# Mutating a minibinder against a DUF2089 domain-containing protein

The starting design is a helical minibinder of 82 residues that lays its first two helices against a DUF2089 domain-containing protein from the Terrabacteria group.

Target sequence, possibly one domain of the protein: MNNIPKWLENLDDEDINFIKKFILASGSLKEVAGIYNVTYPTVRLRLDRLIQKIELNDKTPSEPYISLIKQLALKGKLDFETAKLLINEYKKIKDVEK

Starting design: DEEEFSEEDEEEEIFNLAVYAPFLKIIEAMIENGEISKEELEEFKKALKRALKKAEKLAKINPAAAEIAEFLSKSYKKLLSQ

Computed backbone of the complex, before any changes:
């Protein structure tokens, strides 16, 4: 249905450049801190702000419940199979509703 | 259940990988829009391969990393077909 949505329009050029540097560093915030000549906590804070901006900018997230389950699984609070089960059961409930 | 690994190294790598995946989606969208040069694309492929290797190593001990590794593997194969 939706192929790939237009990328988020609320990301400015500085946000995009940071994303590129992070990807090119293979996820090493230590390398990114060196590129920007700042401390590690500084670059970590900038990363956290960017993540929040992306999540908050999605005014119509697909489903808050599903987003929460994915977050918990990524943080290791939920194993992968349990997360899939919960998402699948939630979708069944939504289908019955309509 | 001893201390399994360097706790700070594992936790930080998992955090980095958790962020890498959604950022990579943004890069993929830019590639589709023609906003990424061929030189940049080659560097992204190299960097993604390194990130995928990290995720696969962690997937042996943390299920959350396995999902990330699967996503990164699909993205890598997609980029290689360019």
């Amino acid at each position: 249905m939706n192929n790939i949505p237009k990328w988020l329009e609320n990301l400015d050029d500085e946000d995009i450049n940071f994303i590129k540097k992070f990807i090119l560093a293979s996820g090493s915030l230590k390398e990114v801190a060196g590129i920007y000549n700042v401390t590690y906590p500084t670059v970590r804070l900038r990363l956290d702000r960017l993540i929040q901006k992306i999540e908050l900018n999605d005014k119509t997230p697909s489903e808050p419940y599903i987003s929460l389950i994915k977050q918990l699984a990524l943080k290791g609070k939920l194993d992968f199979e349990t997360a899939k089960l919960l998402i699948n059961e939630y979708k069944k409930i939504k289908d019955v509703e309509k | 259940d001893e201390e399994e690994f360097s706790e700070e190294d594992e936790e930080e790598e998992i955090f980095n990988l958790a962020v890498y995946a959604p950022f990579l989606k943004i890069i993929e969208a830019m590639i589709e829009n023609g906003e990424i040069s061929k030189e940049e694309l080659e560097e992204f492929k190299k960097a993604l391969k390194r990130a995928l290797k990290k995720a696969e190593k962690l997937a042996k001990i943390n299920p959350a990393a396995a999902e990330i590794a699967e996503f990164l593997s699909k993205s890598y194969k997609k980029l290689l077909s360019q």

Binder helix 1 sets Val19, Tyr20, Phe23 and Ile26 against a hydrophobic target surface that includes Ile19, Phe22, Ile23, Leu47, Ile51 and Ile54. Binder helix 2 covers target Lys20, Leu24 and the loop residue Ser26.

Every structure here, and every gain, loss or neutral effect, is a computational estimate rather than a measurement. Each candidate carries binder mutations made on the running best and is compared with it.

## Glu43→Ile

With Glu43→Ile in helix 2, the candidate ranks worse and is dropped. Isoleucine rests against target Leu24, which glutamate only grazed, but the pose shifts. Binder Arg50 gains a salt bridge to target Glu31, among other new contacts, while binder Val19, Ile27 and Met30 lose target Leu47, Ile19 and Ile16, respectively. The lost helix 1 packing may outweigh the gains.

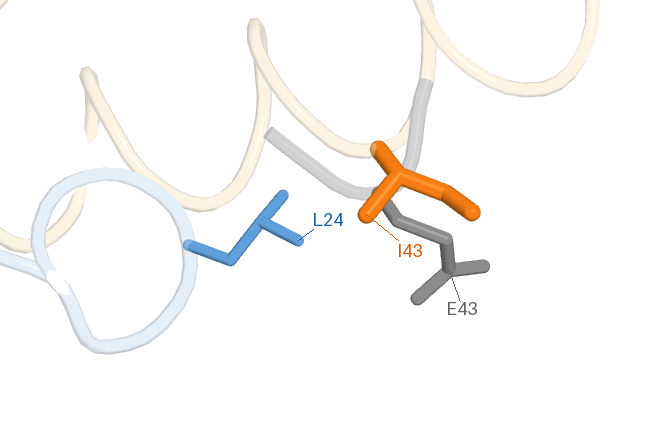
Glu43→Ile beside target Leu24, with the old side chain gray, the new one orange and the target blue. Each close-up shows one of several predicted models, with close polar atoms joined by dashes; some don't hold up in repeat predictions, and the text doesn't count them.

## Phe23→Met, Ala29→Gly and Glu67→Tyr

Together, Phe23→Met, Ala29→Gly and Glu67→Tyr leave the ranking about level and are not kept. Methionine retains target Ile19, Phe22, Leu50 and Ile54 but gives up the ring's contacts with Phe18, Ile23, Leu47 and Ile51. Gly29 loses a faint touch on target Trp7, and position 67 in helix 3 has no steady partner on the target. A flexible hydrophobic chain may cover enough of the central patch.

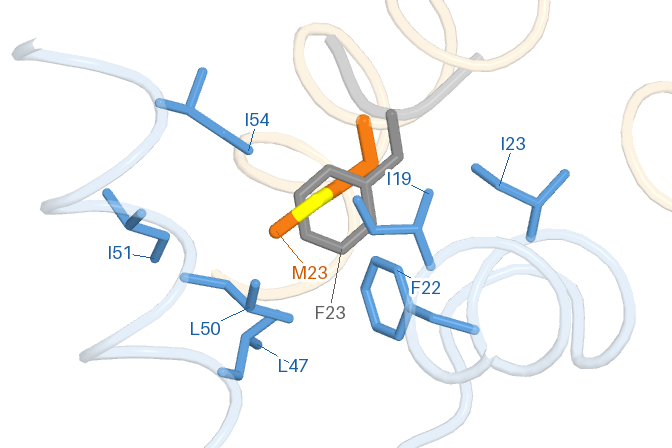
Phe23→Met among target Ile19, Phe22, Ile23, Leu47, Leu50, Ile51 and Ile54.

## Pro22→Leu

Pro22→Leu makes a better predicted binder, which becomes the running best. Proline had no stable target contact, whereas leucine packs against target Ile54. Replacing proline also restores a backbone NH within helix 1, so both packing and helix stability may contribute. The gain comes although binder Asn16 loses its hydrogen bond to target Gly27, and binder Ile27 and Met30 leave target Lys20.

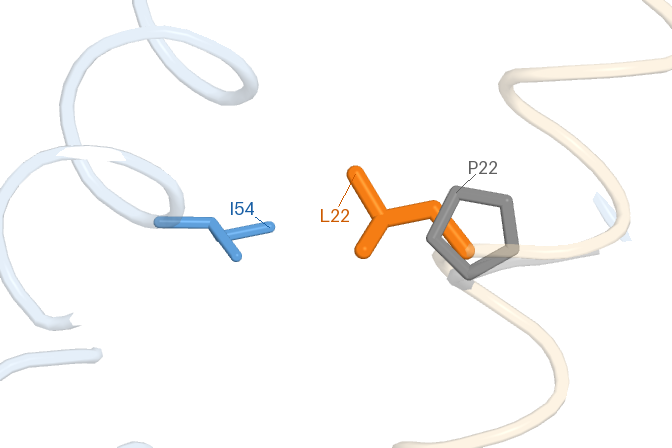
Pro22→Leu beside target Ile54.

## Lys25→Gln

Lys25→Gln makes little difference, so lysine stays. This helix 1 position trades a glancing contact with target Trp7 for one with target Tyr65, and neither seems close enough to matter.

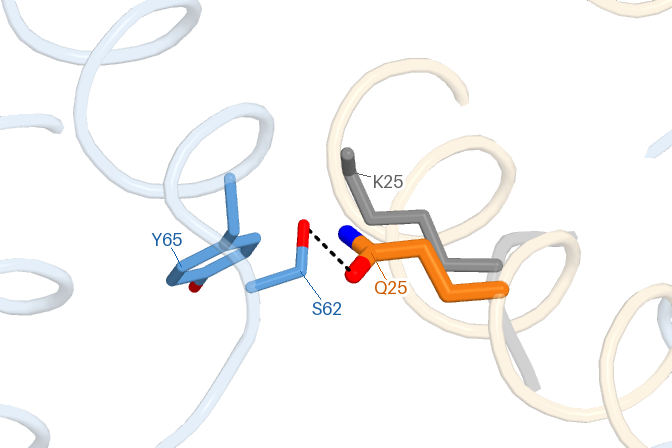
Lys25→Gln near target Ser62 and Tyr65, with the old binder laid onto the new pose.

## Glu10→Ile, Asn16→Gln and Phe71→Lys

The candidate carrying Glu10→Ile, Asn16→Gln and Phe71→Lys ranks better, and all three go forward. In helix 1, Asn16 only skimmed the target. Glutamine, one methylene longer, lies against target Leu29 and hydrogen-bonds to its backbone. Binder Phe15 also picks up target Leu47. Binder positions 10 and 71 make no steady target contact before or after, so glutamine's reach is a plausible explanation, though it is not tested alone.

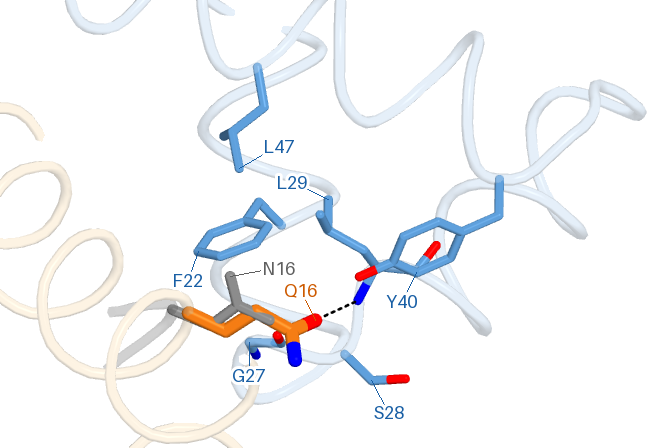
Asn16→Gln with target Phe22, Gly27, Ser28, Leu29, Tyr40 and Leu47.

## Glu56→Arg

The ranking hardly moves with Glu56→Arg, and the running best stands. The mutation reverses a charge on helix 2, but neither side chain engages the target.

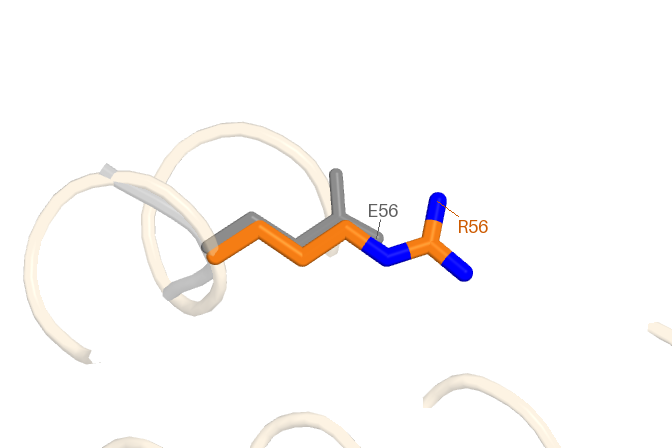
Glu56→Arg, with no target residue close enough to draw.

## Asn33→Gln, Phe44→Tyr and Ala47→Leu

Combining Asn33→Gln, Phe44→Tyr and Ala47→Leu gives a far poorer predicted binder, which is discarded. Position 33 exchanges a hydrogen bond and packing at target Asn3 for contact with target Pro5. On helix 2, Tyr44 keeps target Ile23 and Leu24 but loses Lys20.

Leu47 still meets target Leu24, yet the backbone hydrogen bond to target Ser26 disappears, as do the contacts of binder Ala51 and Lys54 with that serine. Extra bulk may lift helix 2 off the loop, although no single mutation can be blamed.

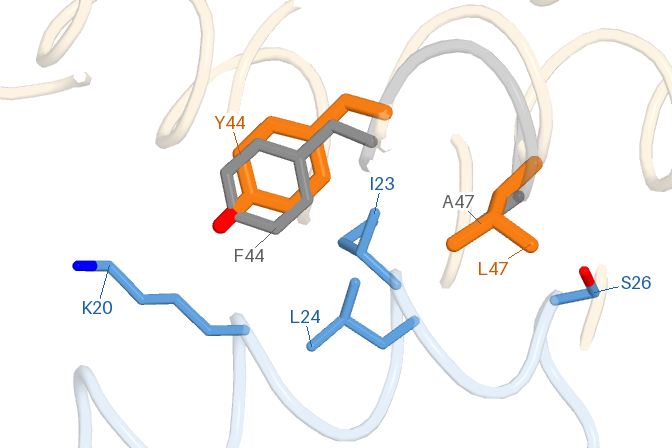
Phe44→Tyr and Ala47→Leu against target Lys20, Ile23, Leu24 and Ser26.

## Glu2→Phe, Val19→Ala and Glu56→Arg

Glu2→Phe, Val19→Ala and Glu56→Arg rank better together and join the running best. In helix 1, alanine meets target Phe22, Leu47 and Ile51, as valine did. Binder positions 2 and 56 have no lasting target contact, and binder Ile27 loses target Ile23, so the contacts do not explain the gain. Arg56 was neutral alone. Alanine's small size and helix preference may help, but an effect of Phe2 cannot be excluded.

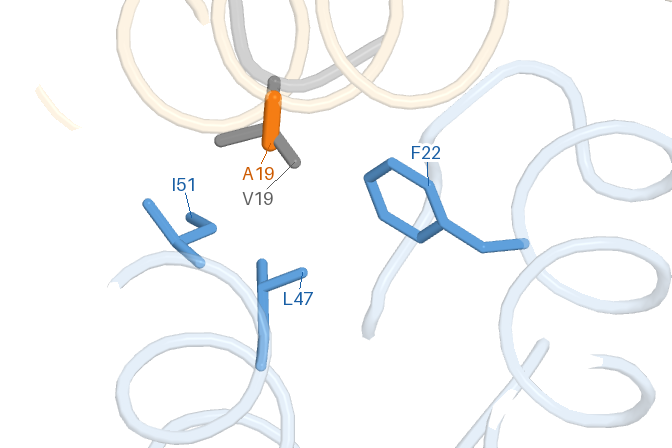
Val19→Ala facing target Phe22, Leu47 and Ile51.

## Phe5→Met

Phe5→Met yields a comparable predicted binder and is not adopted. Neither residue, early in helix 1, holds a contact with the target.

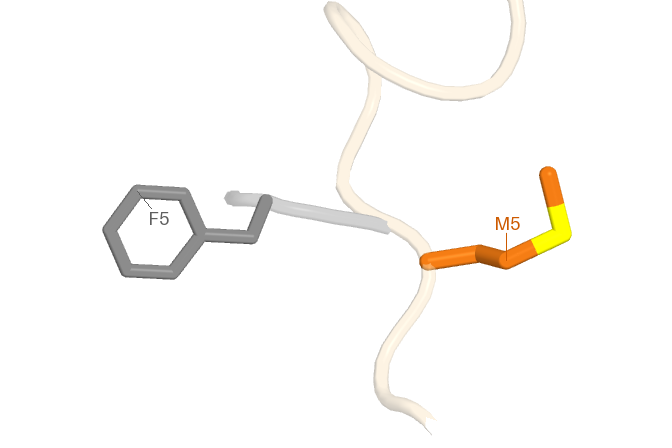
Phe5→Met, with the old binder laid onto the new pose and no target residue near enough to draw.

## Leu22→Phe, Phe23→Thr and Ala29→Asp

With Leu22→Phe, Phe23→Thr and Ala29→Asp, all in helix 1, the candidate ranks about the same and is set aside. Small, polar threonine only brushes the hydrophobic patch that Phe23 covered. Meanwhile, binder Phe22 adds target Glu55 to the existing Ile51 and Ile54 contacts, and Asp29 reaches target Trp7. These additions may offset the loss, or the ring at 23 may matter less than its contacts suggest.

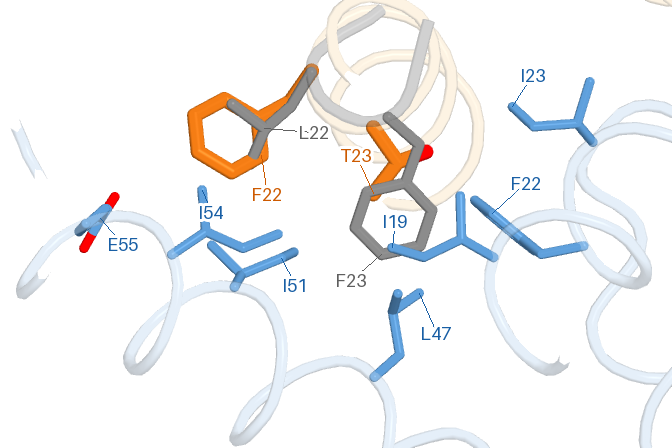
Phe23→Thr and Leu22→Phe with target Ile19, Phe22, Ile23, Leu47, Ile51, Ile54 and Glu55.

## Phe15→Ser, Tyr20→Trp and Glu43→Lys

The set Phe15→Ser, Tyr20→Trp and Glu43→Lys ranks far worse and is rejected. Phe15 lay against target Arg44, Leu47 and Ile51, whereas serine offers only a hydrogen bond to that arginine. Trp20 keeps tyrosine's partners and adds a hydrogen bond to the backbone of target Phe22, while position 43 still just grazes target Leu24.

Elsewhere, binder Leu24 loses target Ile23, and binder Phe44 loses target Lys20. Reduced hydrophobic cover at 15 and crowding by the larger ring at 20 are both possible causes.

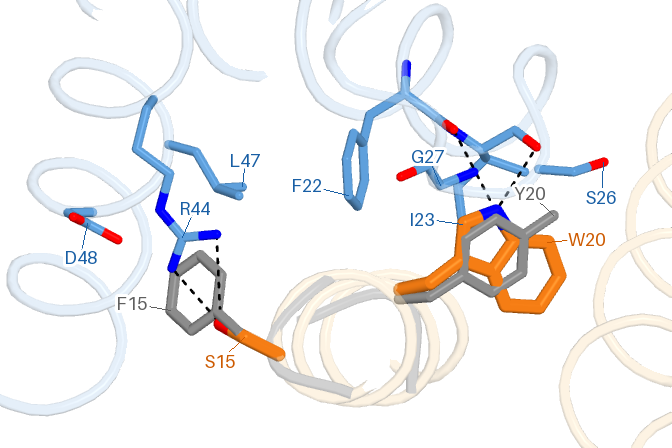
Tyr20→Trp and Phe15→Ser with target Phe22, Ile23, Ser26, Gly27, Arg44, Leu47 and Asp48.

## Glu35→Leu

Glu35→Leu is roughly neutral and is not retained. Glutamate in this binder loop had no steady target contact, and leucine only skims target Ile4 and Leu8, probably burying little surface. Binder Ile27 regains target Ile23 without evident benefit.

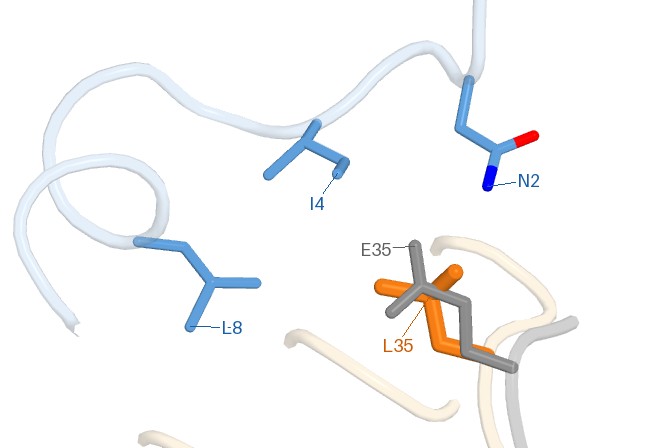
Glu35→Leu near target Asn2, Ile4 and Leu8.

## Ala19→Phe, Asn33→Tyr and Ala47→Met

A far poorer predicted binder results from Ala19→Phe, Asn33→Tyr and Ala47→Met, so none is kept. Phe19 loses target Phe22 and Leu47 and retains only Ile51, which binder Phe15 and Leu22 no longer reach. This suggests that the ring is too large for the site.

Tyr33 gains packing along target Asn3, Ile4 and Pro5, plus a hydrogen bond to the Asn3 backbone. Met47 preserves alanine's contacts with target Leu24 and Ser26. Either mutation could still contribute to the decline.

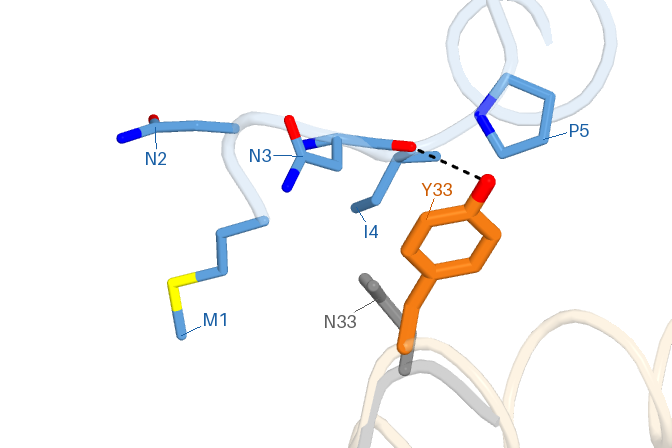
Asn33→Tyr beside target Met1, Asn2, Asn3, Ile4 and Pro5.

## Phe44→Ile

Phe44→Ile ranks about level with the running best, which keeps phenylalanine. The smaller helix 2 side chain holds target Ile23 but releases target Lys20 and Leu24, while binder Ile27 gains contact with the same Ile23. An aromatic ring appears dispensable here.

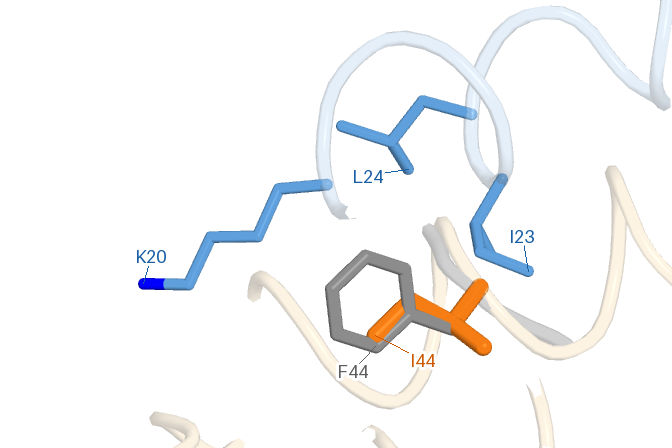
Phe44→Ile with target Lys20, Ile23 and Leu24.

## Ile68→Val

Little changes in the ranking with Ile68→Val, and isoleucine remains. The mutation trims one carbon from a helix 3 residue that makes no consistent target contact in either form.

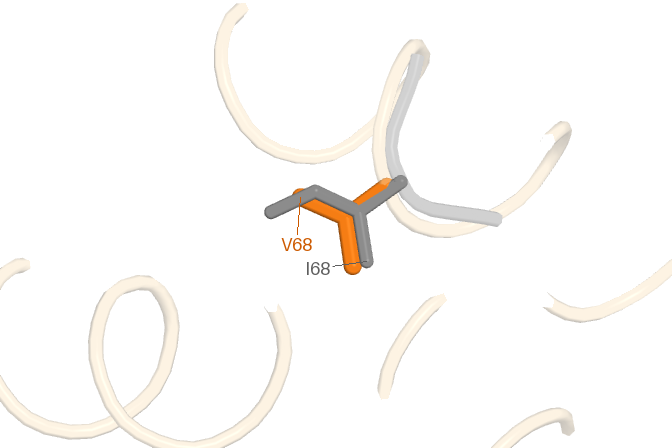
Ile68→Val, with no target residue within drawing range.

## Tyr20→Trp, Ile26→Phe and Asn33→Thr

The candidate with Tyr20→Trp, Ile26→Phe and Asn33→Thr ranks far worse and is dropped. Trp20 keeps tyrosine's contacts, and position 33 has no steady target partner. Phe26 retains target Trp7 and Ile19 and spreads onto Leu8, Ile16, Lys20 and Ile23, but leaves Ile54.

Binder Lys25 and Ile27 gain contacts, yet binder Leu22 loses target Ile54, and binder Phe23 loses target Phe18 and Ile51. The larger rings may unsettle the seating of helix 1, though their effects cannot be separated.

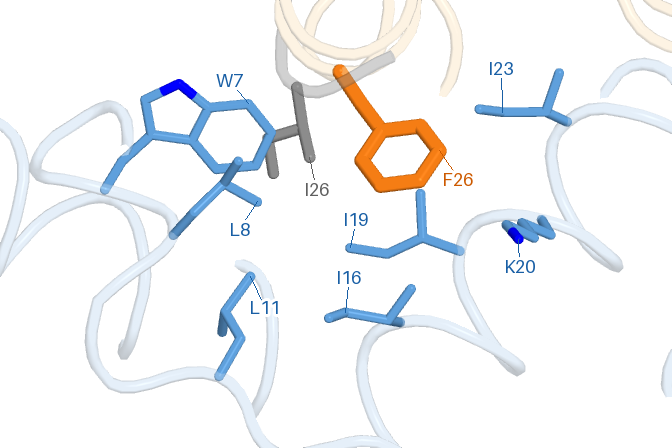
Ile26→Phe among target Trp7, Leu8, Leu11, Ile16, Ile19, Lys20 and Ile23.

## The final design

The overall best carries Glu2→Phe, Glu10→Ile, Asn16→Gln, Val19→Ala, Pro22→Leu, Glu56→Arg and Phe71→Lys. It ranks far better than the start, and its interface is predicted with confidence.

Final design: DFEEFSEEDIEEEIFQLAAYALFLKIIEAMIENGEISKEELEEFKKALKRALKKARKLAKINPAAAEIAEKLSKSYKKLLSQ

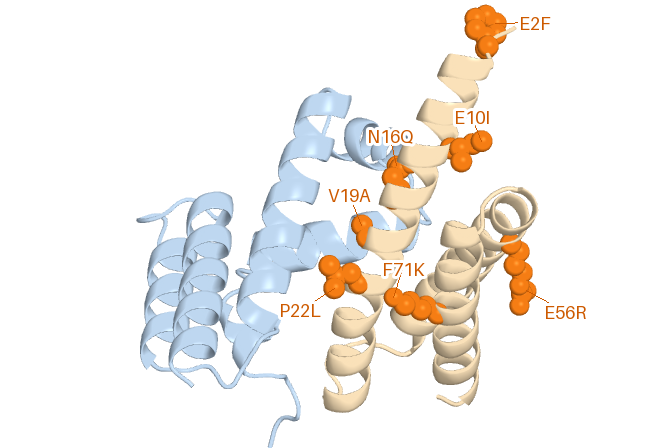
The final complex, with the target pale blue, the binder pale orange and side chains that differ from the start as orange spheres.

## What this target wants

The predictions favor a hydrophobic face on binder helix 1. Phe15, Ala19, Leu22, Phe23 and Ile26 together cover target Ile19, Phe22, Leu47, Ile51 and Ile54. Leucine in place of proline at 22 is the only improvement isolated by a single mutation. Binder Phe23 reaches widely, although candidates with methionine or threonine there hold their rank alongside other changes.

Polar contacts border this face in the favored model. Binder Glu12 pairs with target Tyr40 and Arg44, and binder Glu40 with target Lys20. Binder Gln16, Tyr20 and Lys54 hydrogen-bond to the target backbone at Leu29, Ile23 and Ser26, respectively. On helix 2, position 44 accepts phenylalanine or isoleucine, while small Ala47 sits close to target Leu24 and Ser26.

The predictions disfavor isoleucine at binder position 43. They also disfavor combinations containing bulky residues at 19 or 47, tryptophan at 20, phenylalanine at 26, serine at 15 or replacements for Asn33, though none of these is tested alone. Overall, they favor side chains that add a contact while leaving the neighboring hydrophobic packing in place.